# Mutating a minibinder against ribosomal protein bL17

The target was large ribosomal subunit protein bL17 from Eubacteriales.

Target sequence: MAKYRKLSRTSSQRKALLRGQVTALLANGKIVTTEAKAKEVRKIAERLIAKAVKEKDNYEEIVVKAKVPCRDENGKRIKEVVDGKKVARYDLVDKTIKKDLPSRYHVRKEINKVLYTVTEGTKKKDRHKVDLCDKLFGEYAEKYATRNGGYTRIVKIGQRKGDGALEVILELV

Starting binder sequence: DDEDEIDEEDFRFTYMFFELQLRAMGFTDEEAARLFEKAVKQFRKRYPDDGSGEEFFEFIMKFIEDFRDEYEREHQ

Here is the predicted structure of the unmutated complex.
């Protein structure tokens, strides 16, 4: 008797696992799953990659003023006393940043709706998000710039011992 | 008499994803396993009828977020 799986009542609830699997694929380059699930994940992942490749250069560079903390030779922030309080000292520097043009910004929003956040570090000052959107526009878009689809492959592993389902590796090419 | 269980595939992936997140935060496999058991107990309490695999994954993602924030407060 096949295992019974309750159907989700909303599309967002049905997509949670798929979003997780797409996130894991793009973060780690591969996942292990069943063939049926791999085909679903592939569809979403390749669509995101294709959109990122198409829009990878659709930005303009602009110069902005950015605050950079003043640091001593040991890497510690220099602080000044202002109105009886210690405050960090900052320099204003010119910084070139990439500003998305509208179509690229739209793709960024789509990617962020699909992917879960992956956060490294436990301390607040050391915590940072792994920016999978920037990975897509950068590393993956460059890697796949000359490829017309086919950004993933499915490699059959074999049947599981328990339920006999066909396991596969879904990986980025 | 129907067993409304979370699919083994969904459960296994959810555990792997939980482990991935905890390792990124610097926890060992043993610590991740212990925390996962705690999360499963909380899920069963909230979803006495077992819920769906989608609900389980969403719950586990919420648990990770809450745990991370609480851990930081306790270990500042």
């Amino acid at each position: 008797m096949a295992k019974y799986r309750k159907l989700s009542r909303t599309s967002s609830q049905r997509k949670a696992l798929l979003r997780g699997q797409v996130t894991a694929l793009l973060a780690n380059g591969k996942i292990v799953t069943t063939e049926a699930k791999a085909k679903e994940v592939r569809k979403i992942a390749e669509r995101l990659i294709a959109k990122a490749v198409k829009e990878k250069d659709n930005y303009e560079e602009i110069v902005v003023k950015a605050k950079v903390p003043c640091r001593d030779e040991n890497g510690k922030r220099i602080k000044e006393v202002v109105d009886g309080k210690k405050v960090a000292r900052y320099d204003l520097v010119d910084k070139t940043i990439k500003k998305d043009l509208p179509s690229r910004y739209h793709v960024r929003k789509e990617i962020n709706k699909v992917l879960y956040t992956v956060t490294e570090g436990t301390k607040k000052k050391d915590r940072h998000k792994v920016d999978l959107c920037d990975k897509l526009f950068g590393e993956y878009a460059e890697k796949y710039a000359t490829r017309n689809g086919g950004y993933t492959r499915i490699v059959k592993i074999g049947q599981r011992k328990g339920d006999g389902a066909l396991e596969v590796i879904l990986e980025l090419v | 008499d129907d067993e409304d269980e979370i699919d083994e595939e969904d459960f296994r992936f959810t555990y792997m994803f939980f482990e991935l997140q905890l390792r990124a935060m610097g926890f060992t496999d043993e610590e991740a396993a212990r925390l996962f058991e705690k999360a499963v107990k909380q899920f069963r309490k909230r979803y006495p009828d077992d819920g769906s695999g989608e609900e389980f994954f969403e719950f586990i993602m919420k648990f990770i977020e809450d745990f991370r924030d609480e851990y930081e407060r306790e270990h500042q």

All structures were computer models, and the effects on binding were predicted from them rather than measured.

## Design 1

Mutating binder alanine 24 to glycine and aspartate 66 to arginine was predicted to improve binding. The starting binder had no reliable placement, but now Gly24, in helix 1, formed a backbone-to-backbone hydrogen bond with target Gly121. Losing the methyl group may have let the chains approach. Arg66, in helix 3, made no lasting contact. Both mutations were kept.

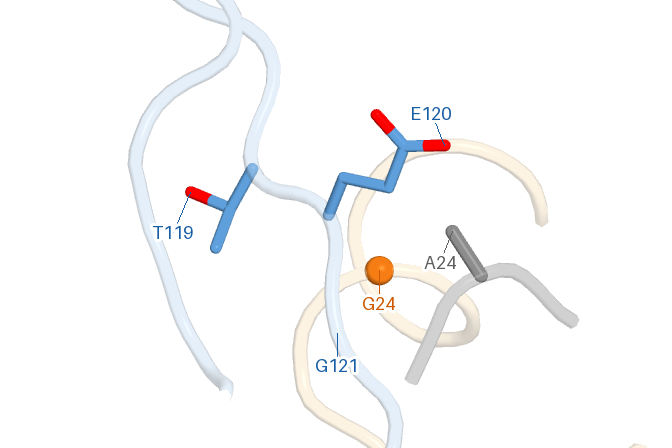
Alanine 24 to glycine near target Thr119, Glu120 and Gly121, with old side chains gray, new ones orange and target residues blue. These views use one predicted model apiece and draw its polar contacts as dashes; the discussion ignores those that don't recur across predictions.

## Design 2

Versus the best design so far, leucine 20 to methionine with histidine 75 to aspartate was predicted to bind far better. Met20, like the leucine, only grazed the target. His75 had brushed target Lys124, whereas Asp75 packed against it and formed a salt bridge with target Arg127. A negative charge plausibly suited this basic loop. Both mutations were carried forward.

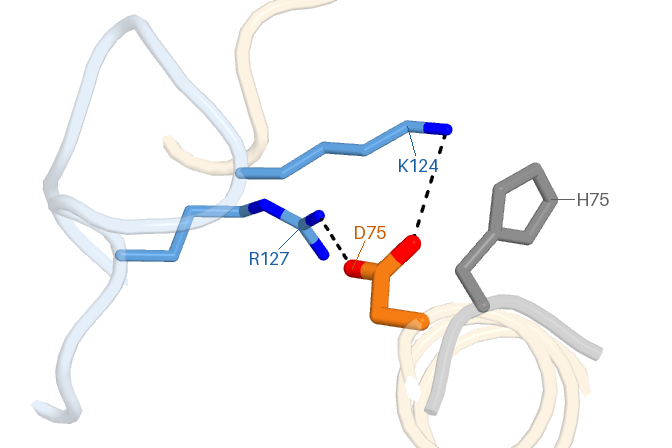
Histidine 75 to aspartate beside target Lys124 and Arg127.

## Design 3

Phenylalanine 17 to methionine with methionine 61 to threonine was expected to disfavor complex formation strongly. Binder Phe17 had rested on target Gly20, Thr23 and Tyr116, and binder Met61 on that same tyrosine. Without the ring and the long nonpolar chain, perhaps too little packing remained, and the model could not place the binder reliably. The pair was dropped.

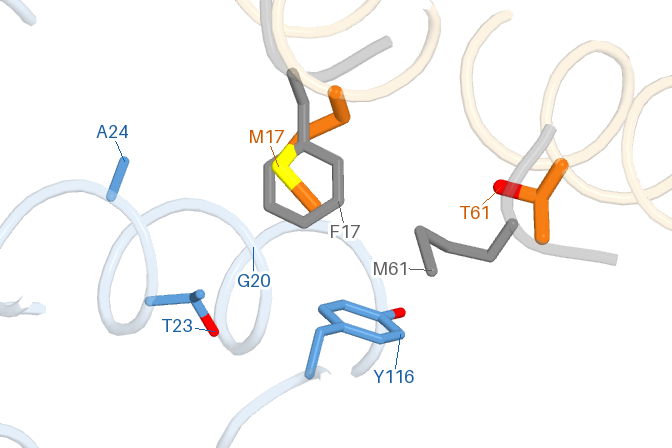
Phenylalanine 17 to methionine and methionine 61 to threonine, with target Gly20, Thr23 and Tyr116.

## Design 4

In this binder, aspartate 7 to glutamate and glutamate 54 to phenylalanine sharply reduced predicted binding. Glu7, in a binder loop, gained salt bridges to target Lys37 and Arg160 but approached the like-charged Asp163. Phe54 still packed on the target but could not reproduce the glutamate's hydrogen bonds to the backbone of target Lys15, Ala16 and Leu17, a possible cause. Neither was kept.

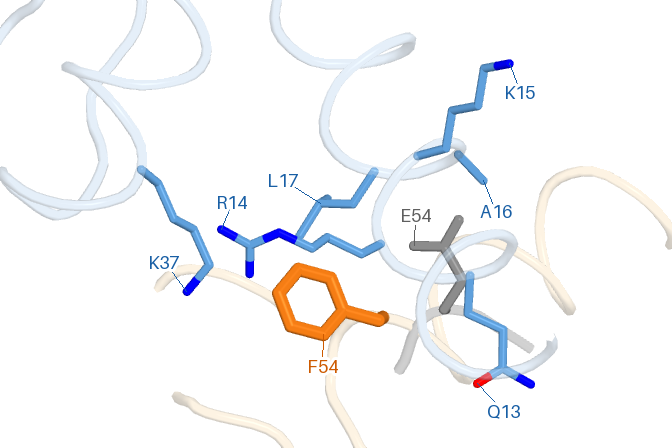
Glutamate 54 to phenylalanine, with target Gln13 through Leu17 and Lys37.

## Design 5

Here glycine 26 to glutamine and phenylalanine 57 to histidine greatly lowered predicted binding, leaving no dependable binding mode. Binder Gly26, in a loop, had hydrogen-bonded backbone to backbone with target Gly121, where a side chain may have been awkward. Binder Phe57 had covered target Ala16, Leu17, Gly20 and Tyr116, a patch perhaps too nonpolar for histidine. Both were discarded.

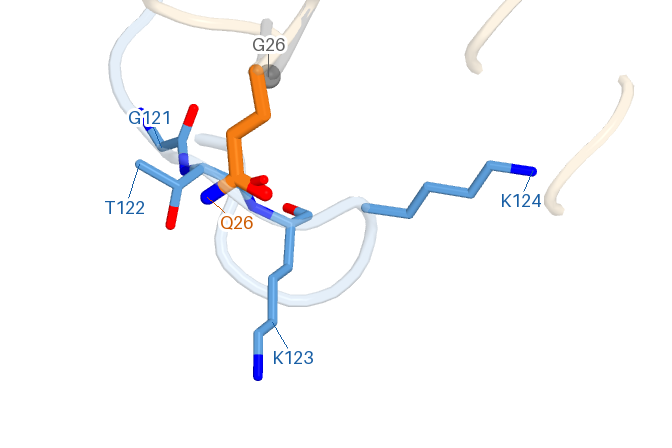
Glycine 26 to glutamine, laid onto the earlier design's pose beside target Gly121 through Lys124.

## Design 6

Phenylalanine 17 to tyrosine with glutamate 55 to alanine was predicted to improve binding. Tyr17 kept a ring against target Gly20 and Thr23 but lost Tyr116. Ala55 skimmed target Gln13, where the glutamate had made no steady contact, and binder Glu58 began packing on that glutamine. With binder Glu54 also losing some hydrogen bonds, the contacts did not explain the gain. Both mutations stayed.

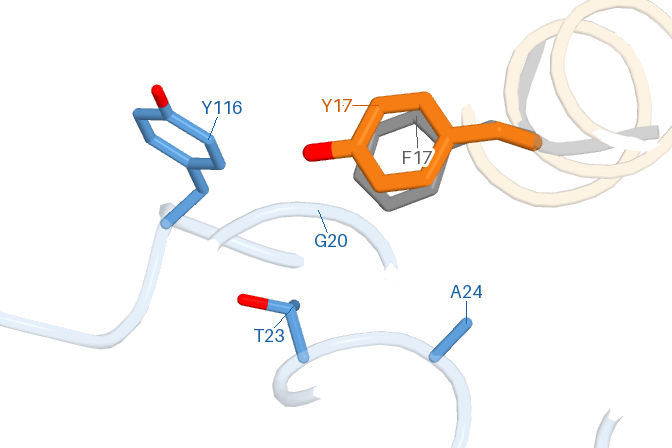
Phenylalanine 17 to tyrosine near target Gly20, Thr23 and Tyr116.

## Design 7

Versus the best design so far, aspartate 10 to methionine with phenylalanine 13 to valine was predicted to bind far worse. On binder helix 1, Asp10 had formed a salt bridge with target Lys37, and Phe13 had spanned target Leu17, Gly20, Gln21 and Ala24. Losing the charge or the broad ring could explain why no clear placement emerged. The pair was rejected.

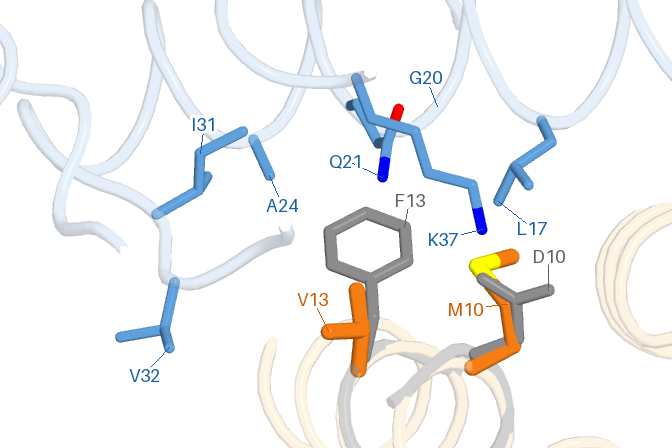
Phenylalanine 13 to valine and aspartate 10 to methionine, laid onto the earlier pose near target Leu17, Gln21, Ala24 and Lys37.

## Design 8

Glutamate 54 to alanine with glutamate 58 to leucine was expected to disfavor complex formation. Ala54 still met target Gln13 and Arg14 but no longer reached Leu17. Leu58 lost the glutamate's hydrogen bond to target Ser12 and only brushed Gln13 and Ala16. Removing both acids from binder helix 3 may have weakened its attraction to this basic region. Neither was retained.

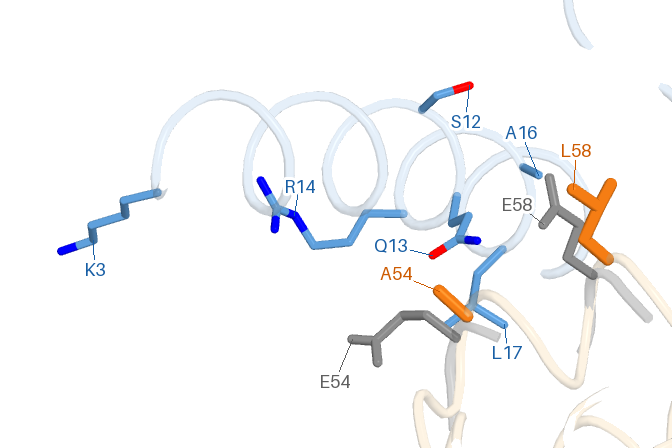
Glutamate 54 to alanine and glutamate 58 to leucine, with target Ser12, Gln13, Arg14 and Leu17.

## Design 9

In this binder, aspartate 10 to phenylalanine and phenylalanine 57 to tyrosine severely reduced predicted binding, and the placement became uncertain. Phe10 could not replace the salt bridge to target Lys37. Tyr57 added a hydroxyl to a ring that had packed on target Ala16, Leu17 and Gly20, where it may have lacked a partner. Both were set aside.

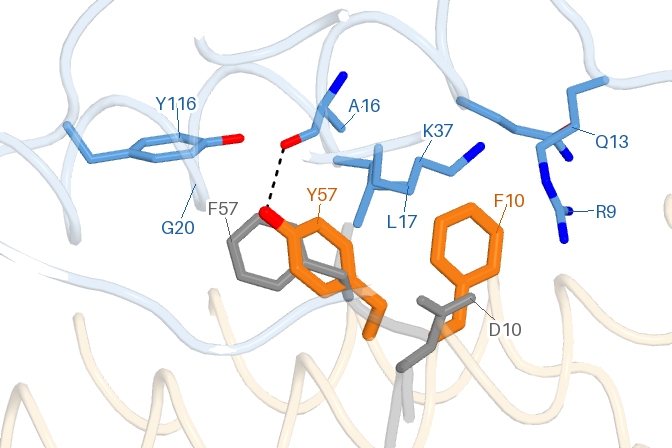
Phenylalanine 57 to tyrosine and aspartate 10 to phenylalanine, with target Ala16, Leu17, Gly20 and Lys37.

## Design 10

Here arginine 12 to glutamine and phenylalanine 13 to glycine lowered predicted binding steeply, with no credible placement. The first removed the charge that had paired with target Glu167. The second removed the ring lying along the target helix from Leu17 to Ala24, and glycine may also have loosened the binder's own helix. The pair was dropped.

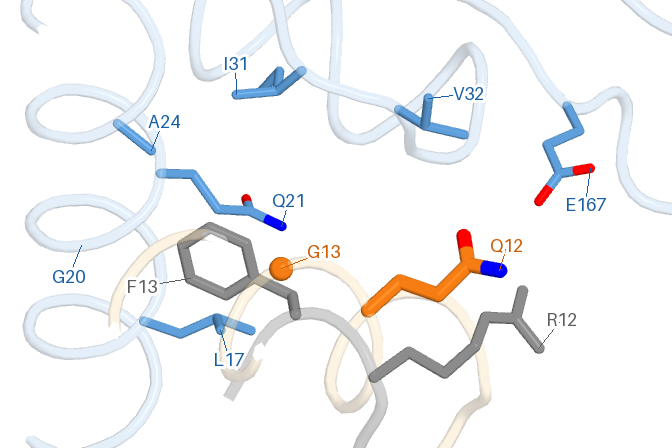
Phenylalanine 13 to glycine and arginine 12 to glutamine, with target Leu17, Gln21, Ala24 and Glu167.

## Design 11

Glutamate 9 to arginine with tyrosine 71 to tryptophan made little difference to predicted binding. Arg9 traded hydrogen bonds to target Thr33 and Thr34 and a salt bridge to Lys37 for a salt bridge to Asp163. Trp71 lost the tyrosine's hydrogen bond to target Arg127 but packed on both Arg127 and Thr119. Gains and losses may have cancelled, and neither mutation was adopted.

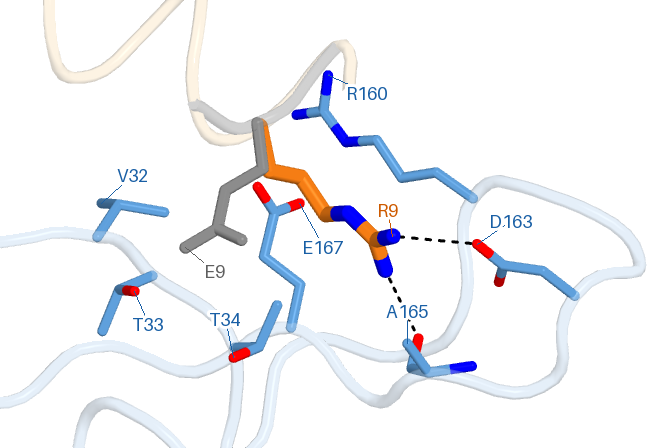
Glutamate 9 to arginine near target Thr33, Thr34 and Asp163.

## Design 12

Versus the best design so far, glutamine 21 to asparagine with glycine 26 to alanine was predicted to bind worse. Binder Gln21 had hydrogen-bonded to the backbone of target Thr117, a bond that asparagine, one carbon shorter, seemingly could not reach. Ala26 grazed target Gly121 and Thr122 much as the glycine had. Neither was kept.

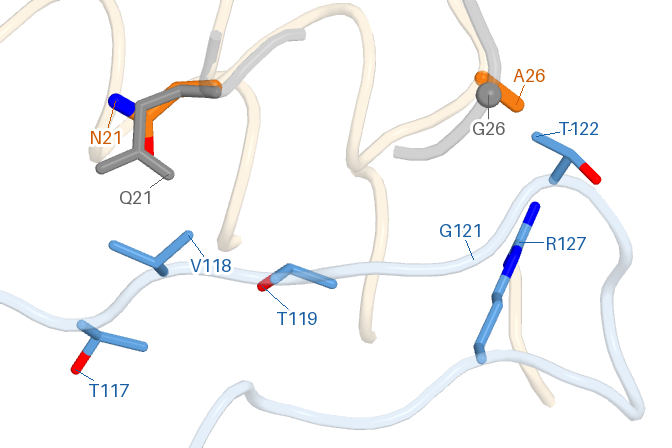
Glutamine 21 to asparagine and glycine 26 to alanine, with target Thr117, Gly121 and Thr122.

## Design 13

Arginine 68 to histidine with tyrosine 71 to glutamate was expected to disfavor complex formation by a wide margin. His68 still hydrogen-bonded to target Thr119 but lost the arginine's packing and backbone hydrogen bond at Thr117, perhaps for lack of length. Glu71 lay against target Arg127 without the tyrosine's hydrogen bond and, despite its charge, formed no salt bridge. Both were discarded.

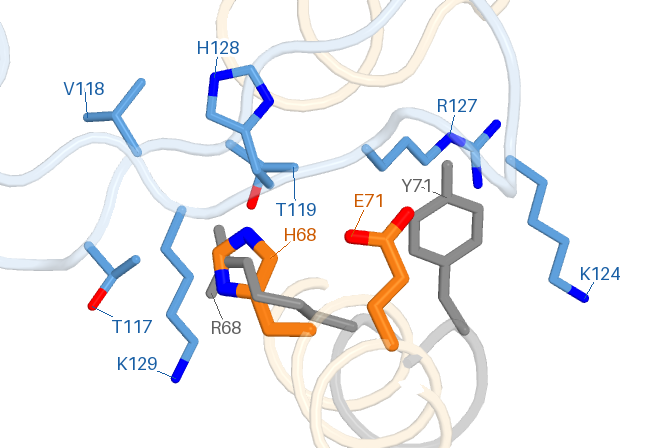
Arginine 68 to histidine and tyrosine 71 to glutamate, with target Thr117, Thr119 and Arg127.

## Design 14

In this binder, glutamate 9 to histidine and phenylalanine 57 to tryptophan left predicted binding about the same. His9 exchanged the glutamate's polar contacts for a hydrogen bond to target Glu167. Trp57 preserved the phenylalanine's packing, reached target Tyr116 and hydrogen-bonded to the backbone of Ala16. Unlike histidine or tyrosine, it may have offered both ample nonpolar surface and a well-placed polar group. Neither was adopted.

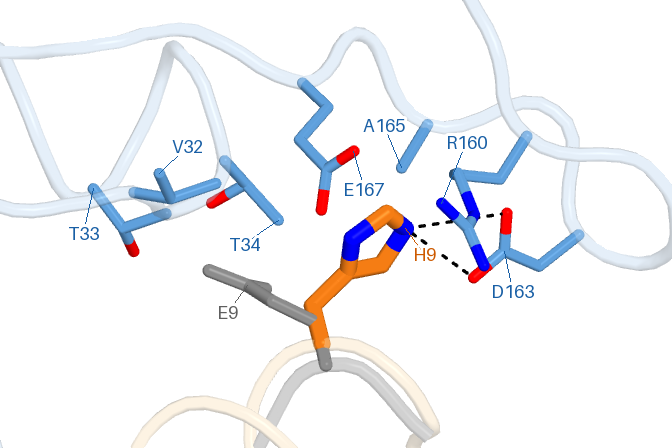
Glutamate 9 to histidine near target Thr33, Thr34 and Glu167.

## Design 15

Here glutamate 9 to alanine and tyrosine 71 to leucine raised predicted binding. Ala9 gave up the glutamate's bonds to target Thr33, Thr34 and Lys37, and Leu71 packed on target Arg127 without hydrogen-bonding. Binder Phe13 newly reached target Ile31. That added packing may have helped, though the contacts did not clearly explain the gain. Both mutations were carried forward.

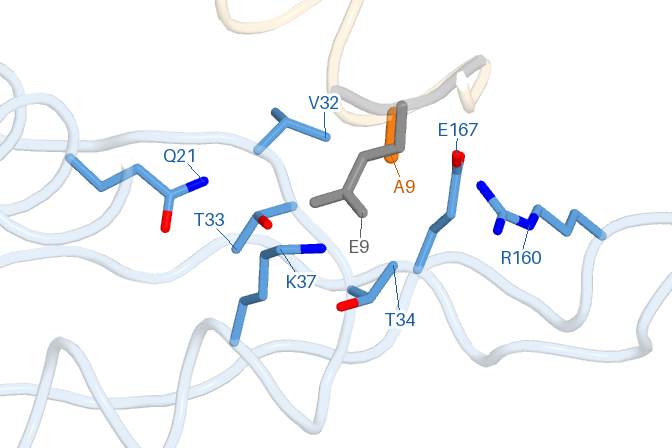
Glutamate 9 to alanine near target Thr33, Thr34 and Lys37.

## Design 16

Phenylalanine 13 to tyrosine with glutamate 65 to isoleucine was predicted to impair binding severely, and the binder lost its reliable placement. Binder Glu65 had only skimmed target Tyr116, whereas Phe13 had nestled among target Leu17, Gly20, Gln21, Ala24 and Ile31. That site may have suited a hydroxyl no better than it suited smaller residues, though isoleucine could have contributed. The pair was rejected.

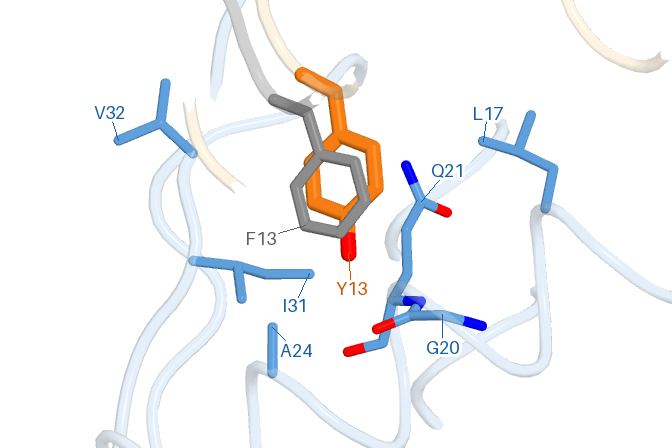
Phenylalanine 13 to tyrosine among target Leu17, Gly20, Gln21, Ala24 and Ile31.

## Design 17

Versus the best design so far, phenylalanine 56 to leucine with glutamate 58 to valine was predicted to bind about equally well. Neither residue at binder position 56 made lasting target contact. Val58 kept the packing on target Gln13 without the glutamate's hydrogen bond, suggesting that bond was dispensable. Neither mutation was kept.

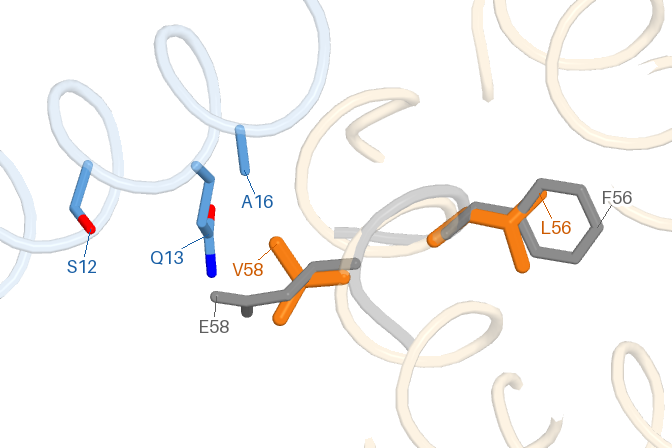
Glutamate 58 to valine and phenylalanine 56 to leucine, with target Ser12, Gln13 and Ala16.

## Design 18

Aspartate 7 to asparagine with methionine 25 to isoleucine was expected to disfavor complex formation. Neutral Asn7 avoided the like-charge encounter with target Asp163 but lost the salt bridge to Arg160. Ile25 still packed on target Thr119 but lost its backbone hydrogen bond to Arg127. Binder Arg68 and Leu71 also lost contacts, so the branched side chain may have shifted this end of the interface. Both were dropped.

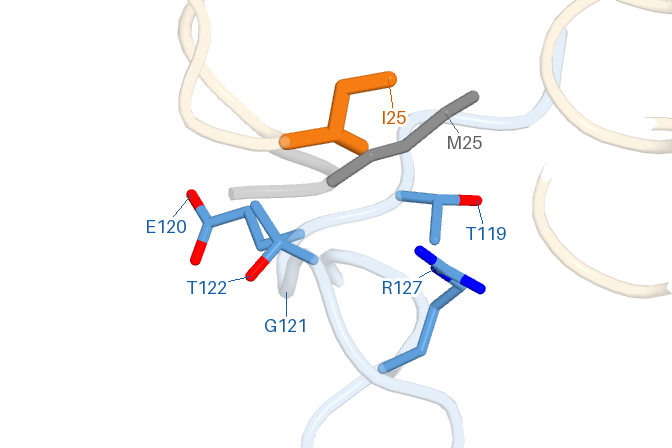
Methionine 25 to isoleucine near target Thr119 and Arg127.

## The best design overall

Design 15 had a confidently modelled interface and was predicted to bind far better than the starting binder. It carried Ala9, Tyr17, Met20, Gly24, Ala55, Arg66, Leu71 and Asp75.

Final binder sequence: DDEDEIDEADFRFTYMYFEMQLRGMGFTDEEAARLFEKAVKQFRKRYPDDGSGEAFFEFIMKFIERFRDELEREDQ

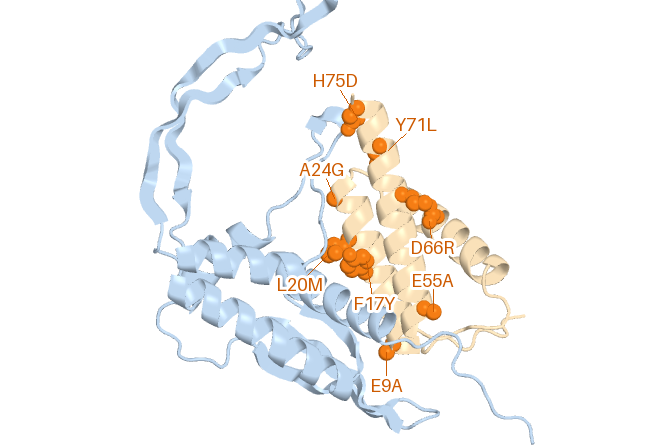
The whole final complex, with the target pale blue, the binder pale orange and side chains that differ from the start as orange spheres.

## What this target wants from a binder

Mutations came in pairs, so each preference is an inference. The predictions favored aromatic packing along the target helix from Ala16 to Ala24: phenylalanine at binder position 13, tyrosine or phenylalanine at 17, and phenylalanine or tryptophan at 57. Binder Met20 and Met61 extended the packing to target Asn28 and Tyr116, respectively.

Along the target loop from Thr117 to Arg127, they favored glycine at binder positions 24 and 26, the long polar reach of Gln21 and Arg68, unbranched Met25, and leucine or an aromatic residue at 71. The favored charges paired binder Asp7, Asp10, Arg12, Glu54 and Asp75 with target Arg160, Lys37, Glu167, Arg9 and Arg127, respectively. Binder positions 9, 56 and 58 appeared more tolerant.

The predictions argued against shrinking the rings at binder positions 13, 17 and 57, adding a hydroxyl at 13 or 57, shortening 21 or 68, and removing the acids at 10 and 54.